Substitutions in an antibody Fv directed at a pufferfish S100-type protein

The target is a protein from Tetraodontidae (pufferfish) containing an S100/CaBP-9k-type calcium-binding subdomain. Its site comprises helical surfaces and an adjoining loop, where hydrophobic side chains lie alongside acidic and polar ones. All structures and outcomes described here are computational predictions, untested by experiment.

Target sequence: MEQPSALEGAMMLLMGVFNKYAGTDERKDTLSKAEVKTLVEKEFPHFLQLGDKKEVEAMLMELMSQGDQEVDFCQFMCQVATLTIIGKAIFEQLEACPQ

Starting Fv: VH: EVQLQQSGAELVRAGSSVKMSCKASGYTFTDYNMNWVKQRPGQGLEWIGYIDPEDGSTKYNEKFKGKTTLTVDKSSSTAYMQLRSLTSEDSAVYFCARTLKIFKEIIFGYWGQGTTLTVSS VL: DIQMTQTTSSLSASLGDRVTISCRASQDIKLLLNWYQQKPDGTVKLLIYYALIRHSGVPSRFSGSGSGTDYSLTISNLEQEDIATYFCQQNLRLPPTFGGGTKLEIK

This is the structural model for those sequences.
């Protein structure tokens, strides 16, 4: 079997990241708020260093969680897409006017 | 927690100068730029500029260059804005505001209560 | 400078209503838009940043949407405390600029 494409690989990584933190027991296919917090802390270490850690963490938690509700994979993918769109806009701004 | 306490209302004559203050608490004063925003009655908000309390460097909206001077006193965690050559168009509420520190964009996360300036002829 | 336009200067609505406030930029601002609430006593608070993200302590009945040049703030289940003027602000380029505001009143 040939290697997956870059896009296919990115999709597989996103599934893997979700599965790593969801359902710490085998039957749970959702992220609790606590599991989202762990995911944010471990999977966004460089984002947490870009500004004030508490304010960046609050931003990521507001985006990546659904209040006290569990987050399923569909919601997770929507949240990742939103963060990627915001990040792309910010990264392009930084490249155009580096400080 | 984060609080910005502004100085009281001012009534001043046209042609004079005024200096108003914004005392910060609940955070490390030198870690965040202090911004100033003008609101005239019945009008929107206009950004005046900011000052970096660490080194005193400033950035002004071109519209307010020459009208305003921003300074800080690190020891009292207080920012100041001076307006010179006052006219009736300077009559407004003036806010100090601190940004969030997420990336480098200007997001006014915390606001002072505002200082009302009335310029009499 | 990027011009921000809030065409509706005032709105009347009833308690419990869903209200949408619009904001349009003179160019694509790439989600770099913030919403502020100014209460009748003059106090100002940040509601939404990056067009979509609620600031800490903002009730979930506030949400932001939009892209490109067109953005909206939605208030669901309107409450008495939501009487205020709402401003949008872009932070793509200096100077950051604000819309003219939309005053929300309860019938």
């Amino acid at each position: 079997m040939e290697q997956p494409s870059a896009l296919e690989g990115a999709m597989m990584l996103l599934m893997g990241v979700f599965n790593k933190y969801a359902g710490t027991d085998e039957r749970k296919d959702t992220l609790s708020k606590a599991e989202v917090k762990t995911l944010v802390e471990k999977e966004f270490p460089h984002f947490l260093q870009l500004g004030d850690k508490k304010e960046v963490e609050a931003m990521l938690m507001e985006l990546m969680s659904q209040g006290d509700q569990e987050v399923d994979f569909c919601q997770f993918m929507c949240q990742v897409a939103t963060l990627t769109i915001i990040g792309k806009a910010i990264f392009e701004q930084l490249e155009a006017c580096p400080q | 927690e984060v609080q910005l306490q502004q100085s009281g209302a001012e009534l001043v004559r046209a042609g004079s100068s005024v200096k108003m203050s914004c005392k910060a608490s609940g955070y490390t004063f030198t870690d965040y730029n202090m911004n100033w925003v003008k609101q005239r009655p019945g009008q929107g908000l206009e950004w005046i500029g900011y000052i970096d309390p660490e080194d005193g460097s400033t950035k002004y909206n071109e519209k307010f260059k020459g009208k305003t001077t921003l300074t800080v006193d690190k020891s009292s965690s207080t920012a100041y804005m001076q307006l010179r050559s006052l006219t009736s168009e300077d009559s407004a509420v003036y806010f100090c505001a601190r940004t969030l520190k997420i990336f480098k964009e200007i997001i006014f996360g915390y606001w002072g209560q505002g200082t009302t300036l009335t310029v009499s002829s | 400078d990027i011009q921000m336009t809030q065409t509706t200067s005032s709105l009347s609505a009833s308690l419990g209503d869903r209200v949408t406030i619009s904001c349009r930029a003179s160019q694509d601002i790439k989600l770099l838009l913030n919403w502020y609430q100014q209460k009748p006593d003059g106090t100002v608070k940040l509601l939404i940043y990056y067009a979509l993200i609620r600031h800490s302590g903002v009730p979930s009945r506030f949400s932001g949407s939009g892209s490109g040049t067109d953005y909206s703030l939605t208030i669901s289940n309107l409450e008495q405390e939501d009487i205020a003027t709402y401003f949008c602000q872009q932070n793509l380029r200096l100077p950051p600029t604000f819309g003219g505001g939309t005053k929300l009143e309860i019938k």

Numbering runs sequentially along each chain rather than following an antibody scheme, and binder residues are marked heavy or light. Each candidate is made from and compared with the working design, the best so far, which is initially the starting Fv.

Candidate 1. The light Y49→L variant is predicted to bind far less tightly than the working design. Light Y49, a framework residue beside CDR-L2, rests against target M59, whereas the leucine variant cannot be placed reliably on the target. Aromatic rings pair well with methionine, and leucine may be a poor replacement for that broad face. Tyrosine is kept.

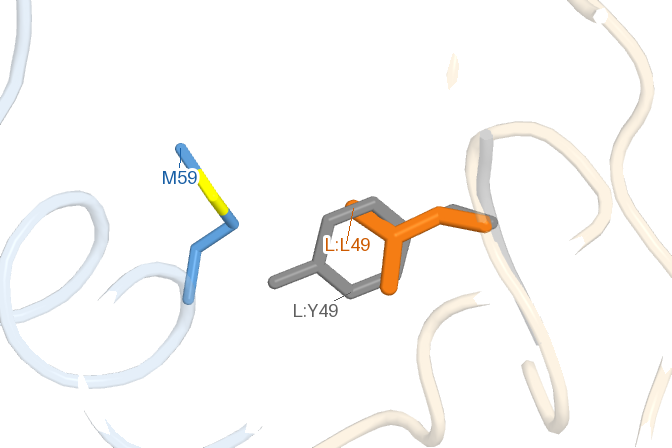
Light Y49→L near target M59, overlaid on the earlier pose, with the old side chain gray, the new one orange and target residues blue. Dashes in these pictures mark polar contacts in a single prediction; the discussion ignores those that don't recur across predictions.

Candidate 2. Light K30→S appears beneficial to predicted binding. In CDR-L1, the lysine forms a salt bridge with target E92; serine gives this up and only grazes target I85, I86 and A89, while light Y50 gains contact with target M59. A small, neutral residue may suit the edge of this hydrophobic patch better than a long, charged one. This becomes the working design.

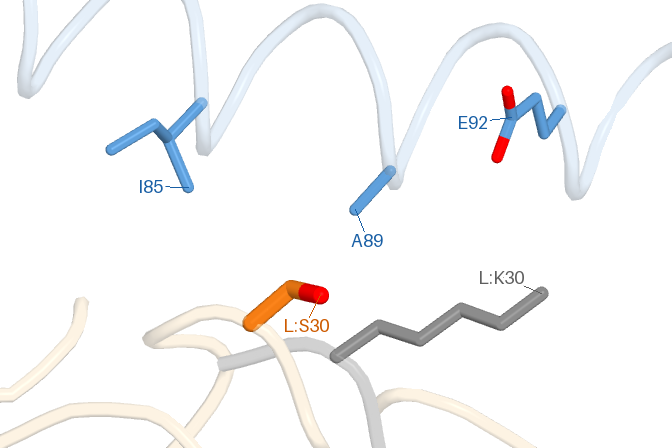
Light K30→S with target I85, A89 and E92.

Candidate 3. For heavy Y110→R with light L92→E, the prediction is greatly reduced binding. Heavy Y110 in CDR-H3 only brushes target E55, while light L92 in CDR-L3 lies against target Q93 and hydrogen-bonds to it through the backbone. The variant has no dependable pose. Placing charge near a hydrophobic helix face may be costly, but the two effects cannot be separated. Neither substitution is kept.

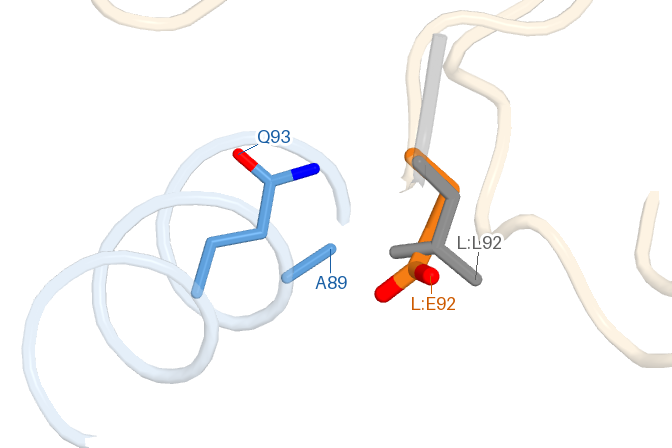
Light L92→E overlaid on the earlier pose, with target A89 and Q93.

Candidate 4. The variant with heavy Y32→I and light R54→S is expected to bind less tightly. Isoleucine in CDR-H1 loses the tyrosine's hydrogen bond to target D52, and serine in CDR-L2 loses the arginine's salt bridge and packing with target E62. Packing on target G51, E55 and Q93 also diminishes, although heavy Y110 gains a hydrogen bond to E55. Removing partners of acidic residues plausibly explains the decline, and the pair is discarded.

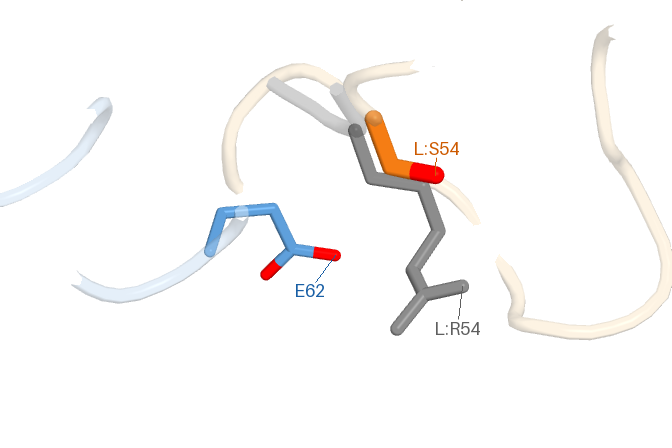
Light R54→S with target E62.

Candidate 5. Heavy L100→V appears inconsequential for modelled binding. This CDR-H3 leucine packs against target E55, which the shorter valine scarcely reaches. The hydrogen bond from heavy Y32 to target D52 also disappears, suggesting that neither contact is critical. The working design retains leucine.

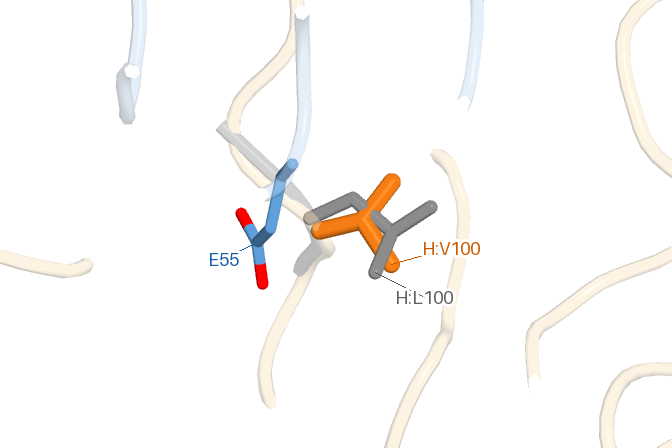
Heavy L100→V with target E55.

Candidate 6. For light L32→F with light L92→V, the predicted result is much weaker binding. Light L32 in CDR-L1 sits against target A89 and I90, and light L92 engages target Q93; after substitution, no reliable complex emerges. Phenylalanine may be too bulky this close to the helix, although valine could also contribute. Both leucines stay.

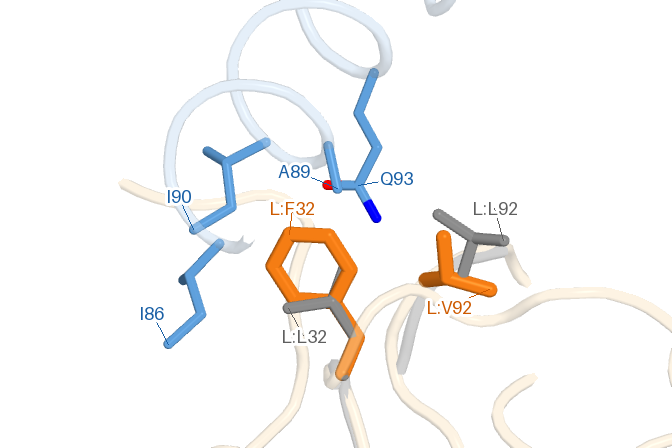
Light L32→F and L92→V overlaid on the earlier pose, with target I86, A89, I90 and Q93.

Candidate 7. The variant with heavy K101→R and heavy E105→S, both in CDR-H3, is predicted to bind more tightly. Arginine preserves the backbone hydrogen bonds to target D52 and E55 and extends its packing from target G51 to include D52. Serine, like glutamate, only skims target I90. Heavy F103 gains a backbone hydrogen bond with target L50, while light Y50 and L92 lose packing on target M59 and Q93, respectively. A more positive CDR-H3 may complement this acidic region, though neither substitution can be credited alone. Both enter the working design.

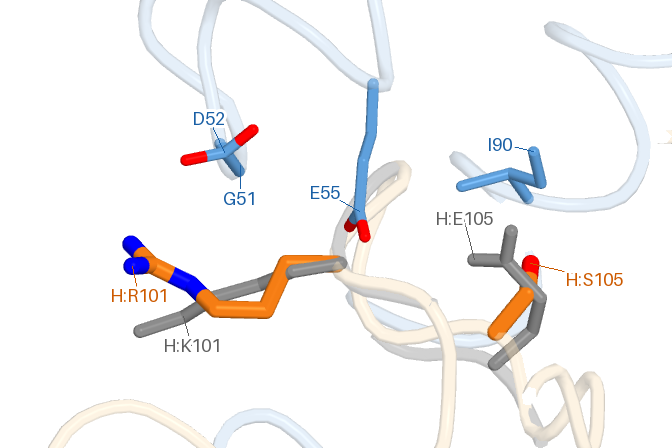
Heavy K101→R and E105→S with target G51, D52, E55 and I90.

Candidate 8. Light N91→I appears strongly detrimental to computed binding. The CDR-L3 asparagine makes a backbone hydrogen bond to target Q93, whereas isoleucine has no persistent contact. Heavy R101, heavy F103 and light I53 also lose packing on target G51, F47 and M59, respectively. Such scattered losses suggest that the small polar side chain helps position the binding loops. Asparagine is retained.

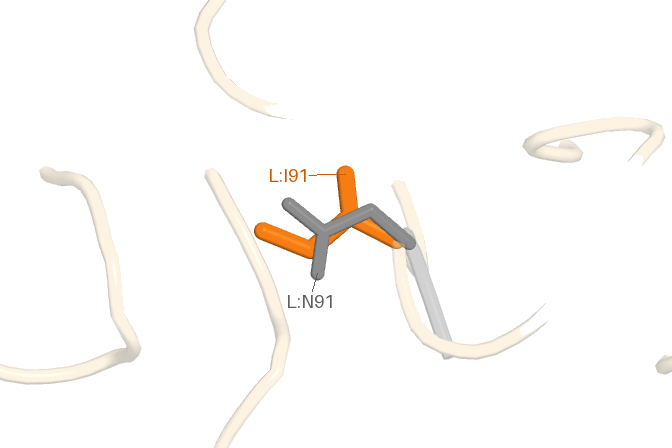
Light N91→I, with the old binder overlaid on the new pose and no target residue near enough to draw.

Candidate 9. For heavy L100→Y, the prediction is reduced binding. Tyrosine lies against target E55 as leucine does, so the contacts do not explain the result. Since valine is tolerated, the position may have limited room for a ring. The substitution is dropped.

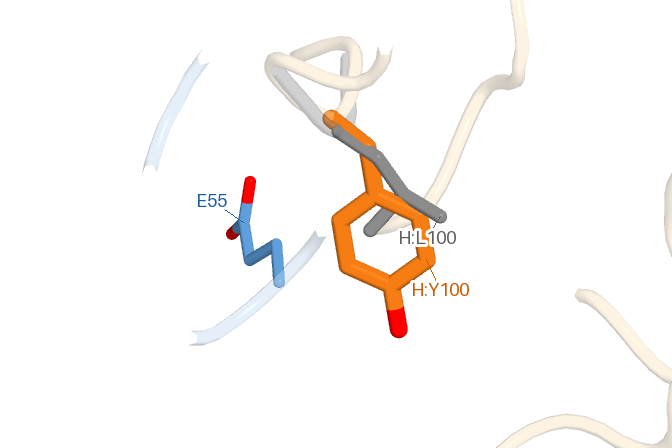
Heavy L100→Y with target E55.

Candidate 10. The variant with heavy R101→K and heavy I102→M is expected to bind less tightly. Lysine keeps the arginine's contacts, and methionine, like isoleucine, meets target E55, V56 and M59. Heavy F103 even gains packing on target V56, as does light R54 on target E62. The contacts leave the decline unexplained, and either CDR-H3 substitution could be responsible. Neither is adopted.

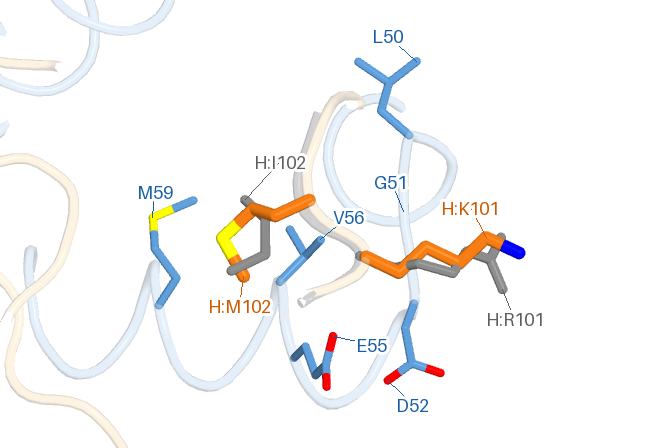
Heavy R101→K and I102→M with target L50, G51, D52, E55, V56 and M59.

Candidate 11. Heavy F103→L with light L92→V appears detrimental to predicted binding. The CDR-H3 phenylalanine spans target F47, L50, M59 and I90; leucine retains only I90 and loses the backbone bond to L50. Valine keeps the backbone bond to target Q93 and adds packing there, while heavy K104 and light L32 pick up target L94 and I90, respectively. Loss of the ring seems the likelier cause, although it is not tested alone. The working design stands.

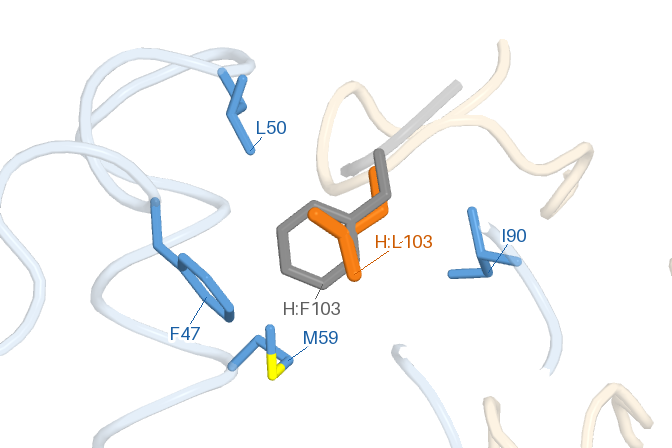
Heavy F103→L with target F47, L50, M59 and I90.

Candidate 12. For heavy K104→G, the prediction is enhanced binding. Neither residue contacts the target steadily, but neighbouring heavy F103 now also reaches target V56. Glycine permits backbone angles that other residues disfavor, which may let CDR-H3 seat the ring more fully. The substitution joins the working design.

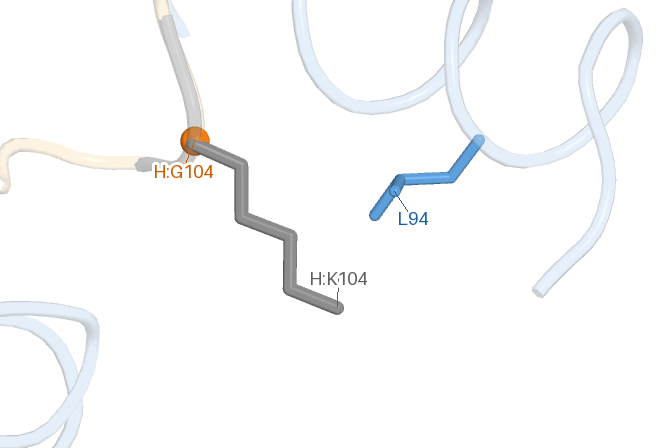
Heavy K104→G with target L94.

Candidate 13. The heavy D52→N variant is predicted to bind about as tightly as the working design. This CDR-H2 position makes no lasting target contact with either side chain, which probably explains why removing its charge matters little. Aspartate remains.

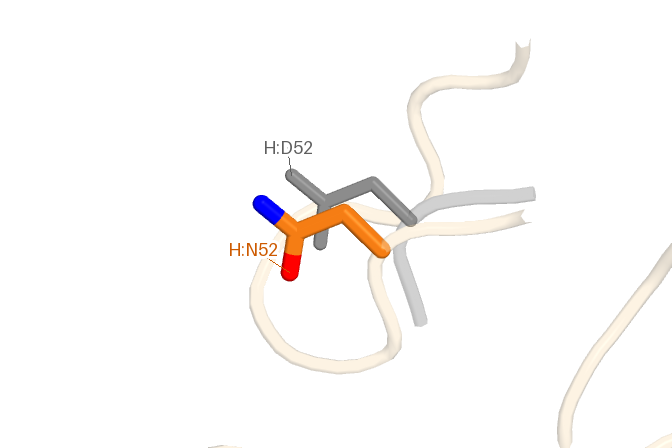
Heavy D52→N, with no target residue near enough to draw.

Candidate 14. Light L32→G with light Y49→H appears highly detrimental to modelled binding. Glycine forfeits the leucine's packing against target I86 and A89, and light N91 loses its backbone bond to target Q93. Histidine still contacts target M59. The missing hydrophobic side chain is a plausible cause, but the smaller, more polar ring may contribute too. Both substitutions are set aside.

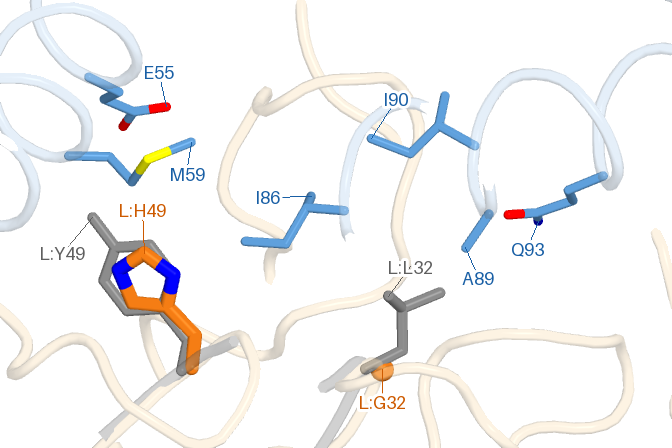
Light L32→G and Y49→H with target E55, M59, I86, A89, I90 and Q93.

Candidate 15. For light Y50→S, the predicted result is sharply reduced binding. The CDR-L2 tyrosine bridges target M59 and I86, whereas serine reaches only I86. Heavy I102 also loses target V56, although light R54 gains packing on target E62. A large side chain seems necessary to cover this hydrophobic surface, and tyrosine is kept.

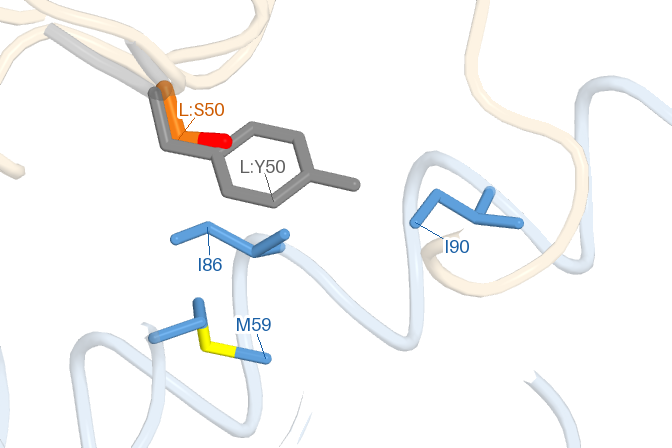
Light Y50→S with target M59, I86 and I90.

The best design overall is candidate 12, carrying light K30→S and heavy K101→R, K104→G and E105→S. It is predicted to bind far better than the starting Fv, and its interface is modelled with confidence.

Final Fv: VH: EVQLQQSGAELVRAGSSVKMSCKASGYTFTDYNMNWVKQRPGQGLEWIGYIDPEDGSTKYNEKFKGKTTLTVDKSSSTAYMQLRSLTSEDSAVYFCARTLRIFGSIIFGYWGQGTTLTVSS VL: DIQMTQTTSSLSASLGDRVTISCRASQDISLLLNWYQQKPDGTVKLLIYYALIRHSGVPSRFSGSGSGTDYSLTISNLEQEDIATYFCQQNLRLPPTFGGGTKLEIK

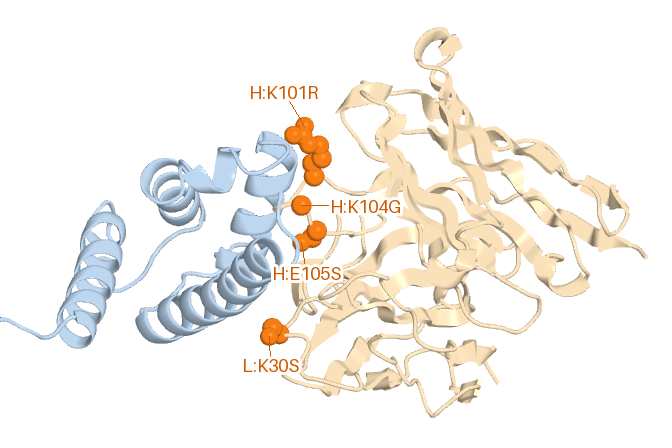
The final complex, with the target pale blue, the binder pale orange and side chains that differ from the start as orange spheres.

The predictions favor a binder that covers the target's hydrophobic surface with aromatic and aliphatic side chains. Heavy F103 spans target F47, L50, V56, M59 and I90, while heavy I102 and light Y49, Y50 and I53 converge on target M59. Light L31 and L32 cover target I85, I86 and A89. Around this center, arginines suit the acidic residues: heavy R98 and light R54 form salt bridges with target E55 and E62, respectively, and heavy R101 lies along target G51 and D52. Backbone hydrogen bonds join heavy R101 and F103 to the target loop, and light N91 and L92 to target Q93.

At light 30 and heavy 104 and 105, beside the main contacts, the predictions favor small, uncharged residues, although the last is tested only in a pair. They disfavor leucine at light 49, serine at light 50, isoleucine at light 91 and tyrosine at heavy 100. Paired substitutions argue, less certainly, against resizing light L32, removing the heavy F103 ring or the light R54 charge, and placing an acid at light 92.